User: The target is a PARP catalytic domain-containing protein from Mortierellaceae.

Target sequence: MPLKYLHLELLTKASPEYAEHCDKFESFQLIDLFKIHYSNTETRQSGGQGAWSEPIYFHGTWSCGCIGTSRAQDGTSASVLIPTNDWCKTEHCATRGILREGHRLEHVVCDIQGHFFSNYIHVAIEYAWNKHAFMGLGCEPSQQLYPLFLCKARNVQHRPSNPSYEYVNSDEDIIPCYLAIVRHWV

Starting binder sequence: MLTLEEEIEEIAEAIAEFLEEMMEEFPEYKERLQKLYDKLDEVMESDVKKAQQVVYNMGKGADKLKMAIKSPELFKEELEKLEEAMDNPKPYQR

Modelled complex:
Amino acid sequence: MPLKYLHLELLTKASPEYAEHCDKFESFQLIDLFKIHYSNTETRQSGGQGAWSEPIYFHGTWSCGCIGTSRAQDGTSASVLIPTNDWCKTEHCATRGILREGHRLEHVVCDIQGHFFSNYIHVAIEYAWNKHAFMGLGCEPSQQLYPLFLCKARNVQHRPSNPSYEYVNSDEDIIPCYLAIVRHWV
Amino acid sequence: MLTLEEEIEEIAEAIAEFLEEMMEEFPEYKERLQKLYDKLDEVMESDVKKAQQVVYNMGKGADKLKMAIKSPELFKEELEKLEEAMDNPKPYQR
Repeated sequence: MPLKYLHLELLTKASPEYAEHCDKFESFQLIDLFKIHYSNTETRQSGGQGAWSEPIYFHGTWSCGCIGTSRAQDGTSASVLIPTNDWCKTEHCATRGILREGHRLEHVVCDIQGHFFSNYIHVAIEYAWNKHAFMGLGCEPSQQLYPLFLCKARNVQHRPSNPSYEYVNSDEDIIPCYLAIVRHWV
Repeated sequence: MLTLEEEIEEIAEAIAEFLEEMMEEFPEYKERLQKLYDKLDEVMESDVKKAQQVVYNMGKGADKLKMAIKSPELFKEELEKLEEAMDNPKPYQR
């Protein structure tokens, strides 16, 4: 059953929950940290088997520009990136899809079915990219903003030989907990 | 709202335009960049799932190459990664 998005909650820097997670972003500049609220998180957490991790797994993917473009366009300091209804002009935006429904195997583009992620931000960030930033004009690369999910998971498997990724085989074994907006350091 | 095929074509066109700009900016890499352009054209004739996988990997690589324009050593590294992404595309997941 897909997750059912309710809203994003911007965590302020004074929040204990922000303080709990902010150091996970290492040398990357954390611009905003949003907590993701789904109406059916508890159903997923109580269903199935296995113990849930803490939110330690990063997942990077492409974005049509719906989440990060307004900040890149004007270069000003943080305003809240609030996805509203139909922010994206494409149904195929991976960031929006994960935000709205969680990770879905039917949307994985490969022969191998699984949700891949890493507890190493440097691995996960290599998968994040922003179509608008790539196609946009006048945006300095050092000002690019990238969305990055921070997830909890259960029944996590490892494939050291192909690369050092963690993965799960089921939509039911991963929950995106936070959406981070980060600036990519050179 | 774009179909999946139209979305892939839009991204591929953006990558092709970027490669043409890089050929002008970096004549020393022109032959390698032209080879990537030609391979992209070839991939767009394949089935939509294969094209999607390659185009997403290329988009990721092109974005990183664009970030590297002002650093010759980083540009060289990212160009090599982009060439690898074309030849051995990784599973790309949503």

Advisor: All structures and binding effects discussed here are computed predictions, not measurements.

User: Does K to S at position 60 help or harm the binder's predicted binding?

Advisor: It helps greatly. The starting design has no reliable modelled placement, whereas this variant docks with S60, on its third helix, hydrogen-bonding to the backbone of target E126 and resting against target Y127 and W129. A small polar side chain probably fits here more easily than lysine. This variant becomes the incumbent, the best design so far.

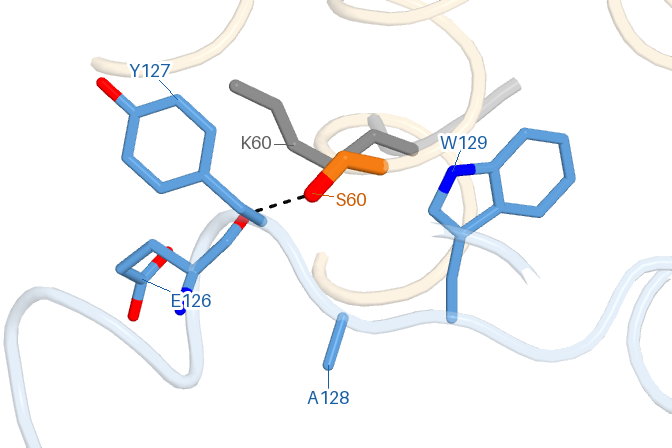
K to S at position 60, with the old side chain gray, the new one orange, and target E126, Y127, A128 and W129 blue. Here and below, any dashes link polar atoms that lie close in one sampled model; a bond that most other predictions lack is treated as absent in the text.

User: What follows from combining Q to M at 52, S to K at 60, A to F at 62 and D to E at 63?

Advisor: Predicted binding weakens, so the incumbent stays. Binder M52, F62 and E63 still reach target V109, F134 and Y146 respectively. But K60 trades serine's backbone bond with target E126 for one with A128, E63 loses target W129, and binder F18 and K66 stop leaning on target F134. No single mutation can take the blame.

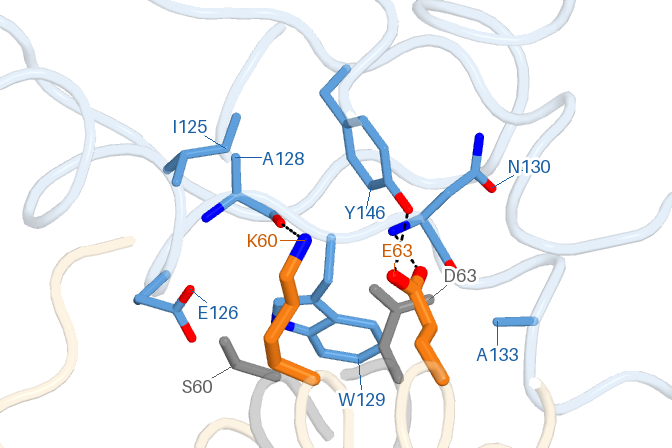
S to K at 60 and D to E at 63, with target E126, A128, W129 and Y146.

User: Will the target be bound less tightly after D to R at position 63?

Advisor: Yes, far less tightly in the prediction, and the placement becomes uncertain. Binder D63 lies against target W129 and hydrogen-bonds to target Y146. Arginine is longer and oppositely charged, and presumably cannot reproduce that fit.

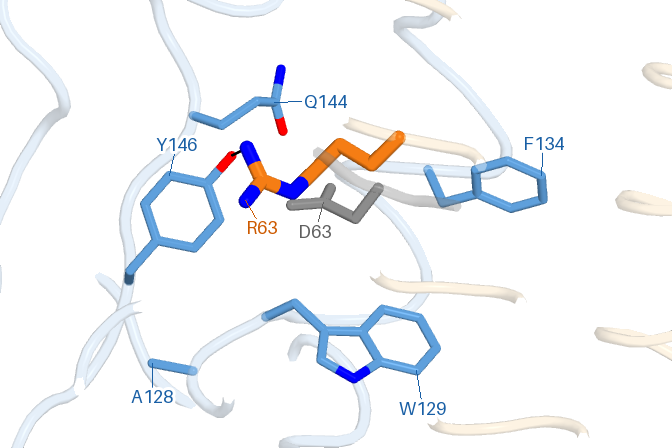
D to R at 63, with target W129, F134 and Y146.

User: Y to L at position 56 would impair recognition of the target. True?

Advisor: Not true; predicted recognition improves, and L56 is carried forward. Both side chains, on the binder's third helix, meet target W62, so the smaller leucine may simply sit more comfortably. Farther off, binder L74 gains target W185, binder Q93 gains target H107, and binder R94 moves from target E91 and H92 to V109.

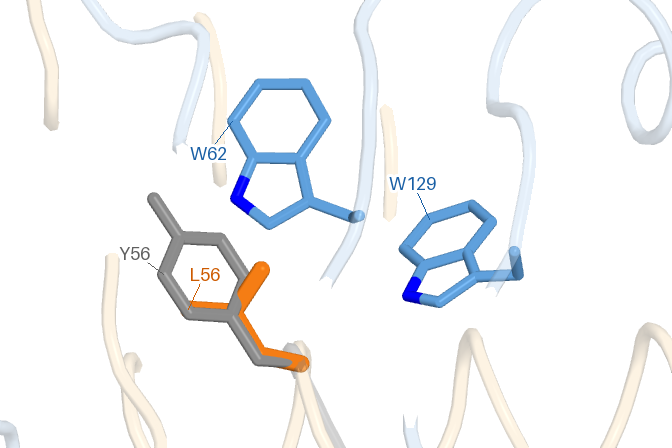
Y to L at 56, with target W62 and W129.

User: Does K to R at position 49 help or harm?

Advisor: Neither, really, in the prediction. Binder K49 only grazes target V109, and arginine merely extends that light touch to V108 and C110. The incumbent keeps lysine.

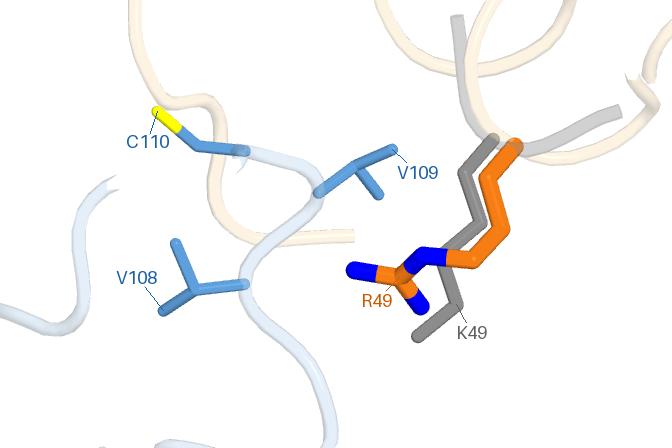
K to R at 49, with target V108, V109 and C110.

User: What consequence does F to L at position 18 have?

Advisor: Computed binding becomes weaker, so F18 stays. Either residue, on the binder's first helix, contacts target F134. The contacts leave the drop unexplained, though an aromatic ring may cover that phenylalanine better.

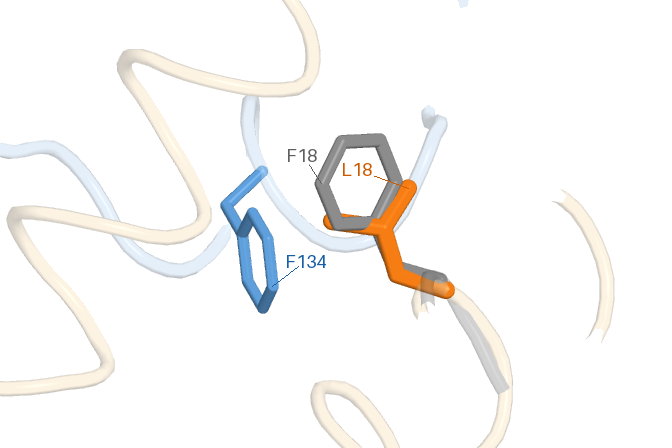
F to L at 18, with target F134.

User: Is the target held less tightly after G to L at position 59?

Advisor: Yes, predicted binding is much weaker, with no dependable docking. Binder G59 just brushes target W129. Glycine has no side chain, so leucine probably intrudes on space the tryptophan needs.

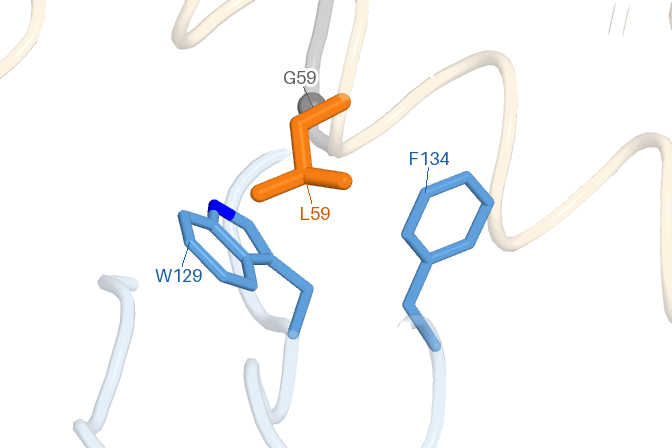
G to L at 59, with target W129 and F134.

User: Together, I to N at 11, S to K at 60, K to M at 66 and Y to F at 92 would impair recognition. True?

Advisor: True, predicted recognition suffers badly, and no trustworthy complex emerges. In the incumbent, binder I11 rests on target W129 and K131, S60 bonds to the backbone of target E126, and K66 to that of target F134. Binder Y92, in a loop, hydrogen-bonds to target W62, Y127 and W129. The variant removes a hydrophobic contact and changes several bonding groups at once, so the causes cannot be separated.

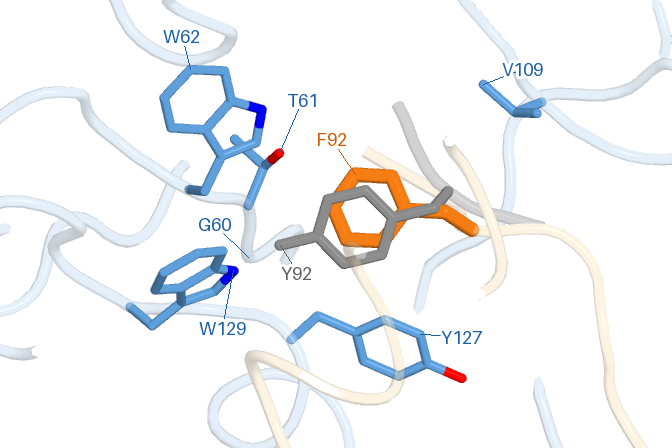
Y to F at 92, overlaid on the incumbent's pose, with target W62, V109, Y127 and W129.

User: Do L to F at 56, S to K at 60, D to N at 63 and Y to P at 92 jointly help or harm?

Advisor: They harm predicted binding severely, leaving the binder without a settled position. Proline lacks both tyrosine's ring and the backbone NH that could bond to target V109. The other mutations alter residues facing target W62, E126 and Y146, and any could contribute.

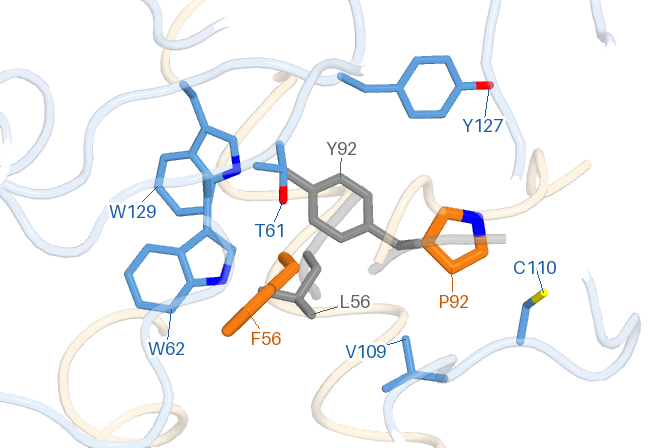
Y to P at 92 and L to F at 56, with target W62, V109, Y127 and W129.

User: What does I to V at position 15 do to binding?

Advisor: Predicted binding is essentially unchanged. The shorter valine, on the binder's first helix, only skims target F134, where isoleucine makes fuller contact. That slight retreat seems tolerated, but the incumbent keeps I15.

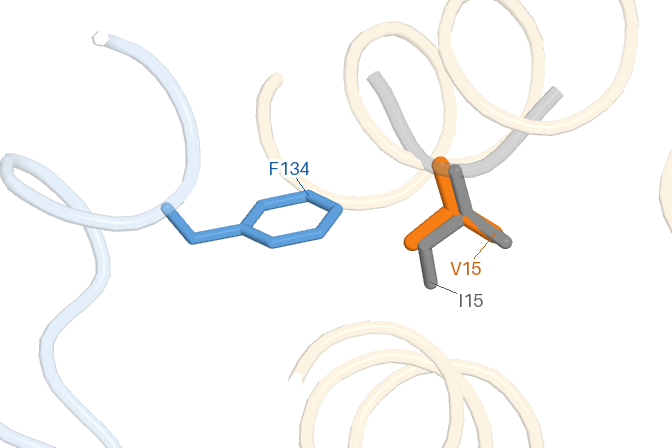
I to V at 15, with target F134.

User: Will binding be looser after L to Y at 4, L to I at 56, G to L at 59 and M to H at 67?

Advisor: Yes, much looser by prediction, with no credible placement. In the incumbent, binder L4 meets target H92, L56 meets target W62, and M67 lies among target P141, Y146, H184 and W185. Since G to L at 59 upsets docking by itself, this says little about the other mutations.

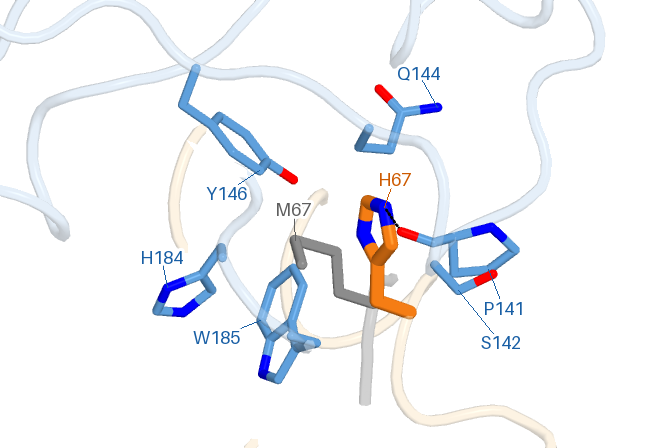
M to H at 67, with target P141, Y146, H184 and W185.

User: M to V at 1, K to R at 49, Q to M at 52 and K to Y at 90 would impair recognition. True?

Advisor: Not true; recognition is predicted to improve, and all four enter the incumbent. Binder Y90 keeps lysine's contact with target Y127, adds target Y165 and bonds to the backbone of target G60. Binder R49 now bonds to the backbones of target V108 and C110. Binder M52 stays against target V109, while V1 gives up target E91 and grazes K89. The aromatic contacts of Y90 are a plausible source of the gain, but no variant isolates them, and R49 alone made little difference earlier.

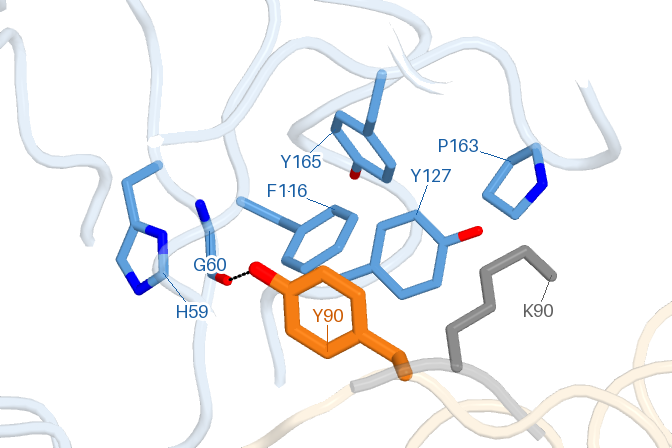
K to Y at 90, with target G60, Y127 and Y165.

User: Does S to Y at position 60 help or harm?

Advisor: It harms predicted binding greatly, so S60 stays. Tyrosine touches target E126, Y127 and W129 but loses the backbone bond to E126. Binder L56 also loses its bond to target W129, binder Y90 leaves target Y165, and binder Y92 no longer rests against target Y127. As with lysine, bulk here seems to disturb the surrounding fit.

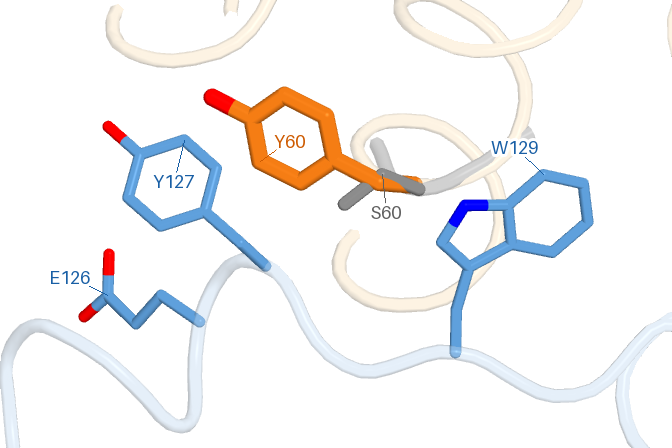
S to Y at 60, with target E126, Y127 and W129.

User: What consequence does A to G at position 14 have?

Advisor: Modelled binding weakens, and A14 is retained. Its methyl group sits against target F134, whereas glycine only skims F134 and M135. Glycine may also destabilize the binder's first helix.

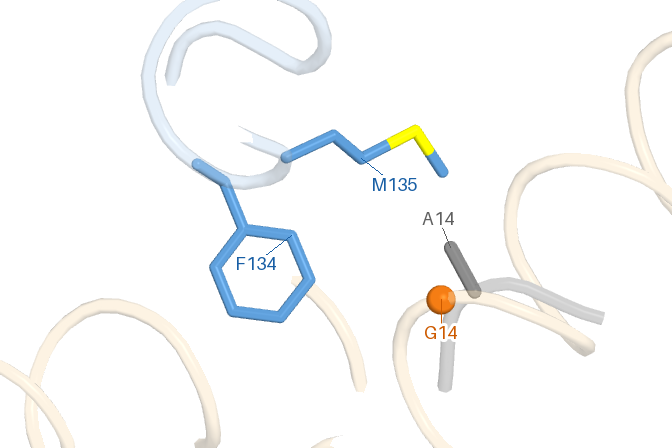
A to G at 14, with target F134 and M135.

User: Is the target bound less tightly after R to K at 49, Y to P at 90, Y to F at 92 and R to Y at 94?

Advisor: Yes, far less tightly in the prediction. Binder K49 loses the bonds to target V108 and C110, and P90 loses target G60 and Y165. Binder F92, lacking a hydroxyl, no longer hydrogen-bonds to target Y127 or W129, though its backbone bond to V109 survives. Binder Y94 preserves arginine's contacts with target H107 and V109. The lost hydrogen bonds probably matter, but their shares are unknown.

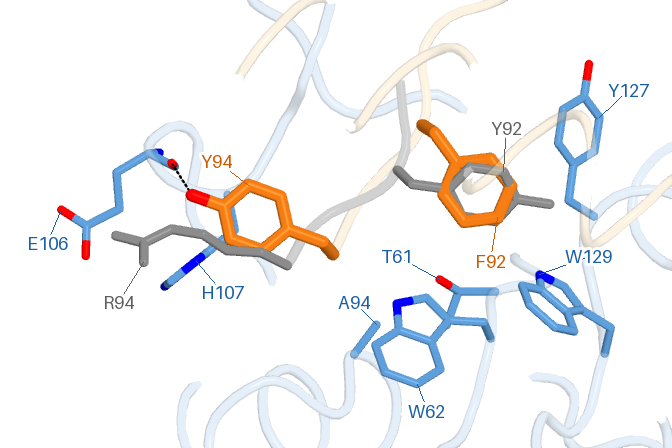
Y to F at 92 and R to Y at 94, with target W62, H107, Y127 and W129.

User: Which design is best overall, and what does this target want?

Advisor: The incumbent, carrying V1, R49, M52, L56, S60 and Y90, has a confidently modelled interface and far better predicted binding than the start.

Final sequence: VLTLEEEIEEIAEAIAEFLEEMMEEFPEYKERLQKLYDKLDEVMESDVRKAMQVVLNMGSGADKLKMAIKSPELFKEELEKLEEAMDNPYPYQR

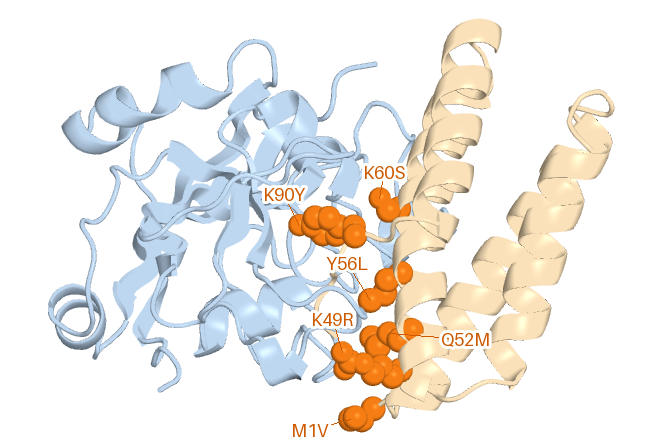
The final complex, with the target pale blue, the binder pale orange, and side chains that differ from the start as orange spheres.

The predictions favor compact binder residues around target E126 to W129: glycine at 59, serine at 60, and aspartate at 63 to bond with target Y146. Against target W62, they prefer leucine to tyrosine at binder position 56. Target F134 suits a hydrophobic patch of binder A14, I15 and F18, with valine tolerated at 15. Nearby, binder E7 and E10 form salt bridges with target K131.

In the binder's terminal loop, the predictions favor tyrosines at 90 and 92, combining aromatic contact around target Y127 with hydrogen bonds, while binder R49 bonds to the backbone of target V108 and C110. Support for those three comes from combined mutations, so it is less certain.

They argue against bulk at binder positions 59 and 60, arginine at 63, and trimming A14 to glycine or F18 to leucine. Every variant that replaces binder Y92 also fares far worse, though always alongside other mutations.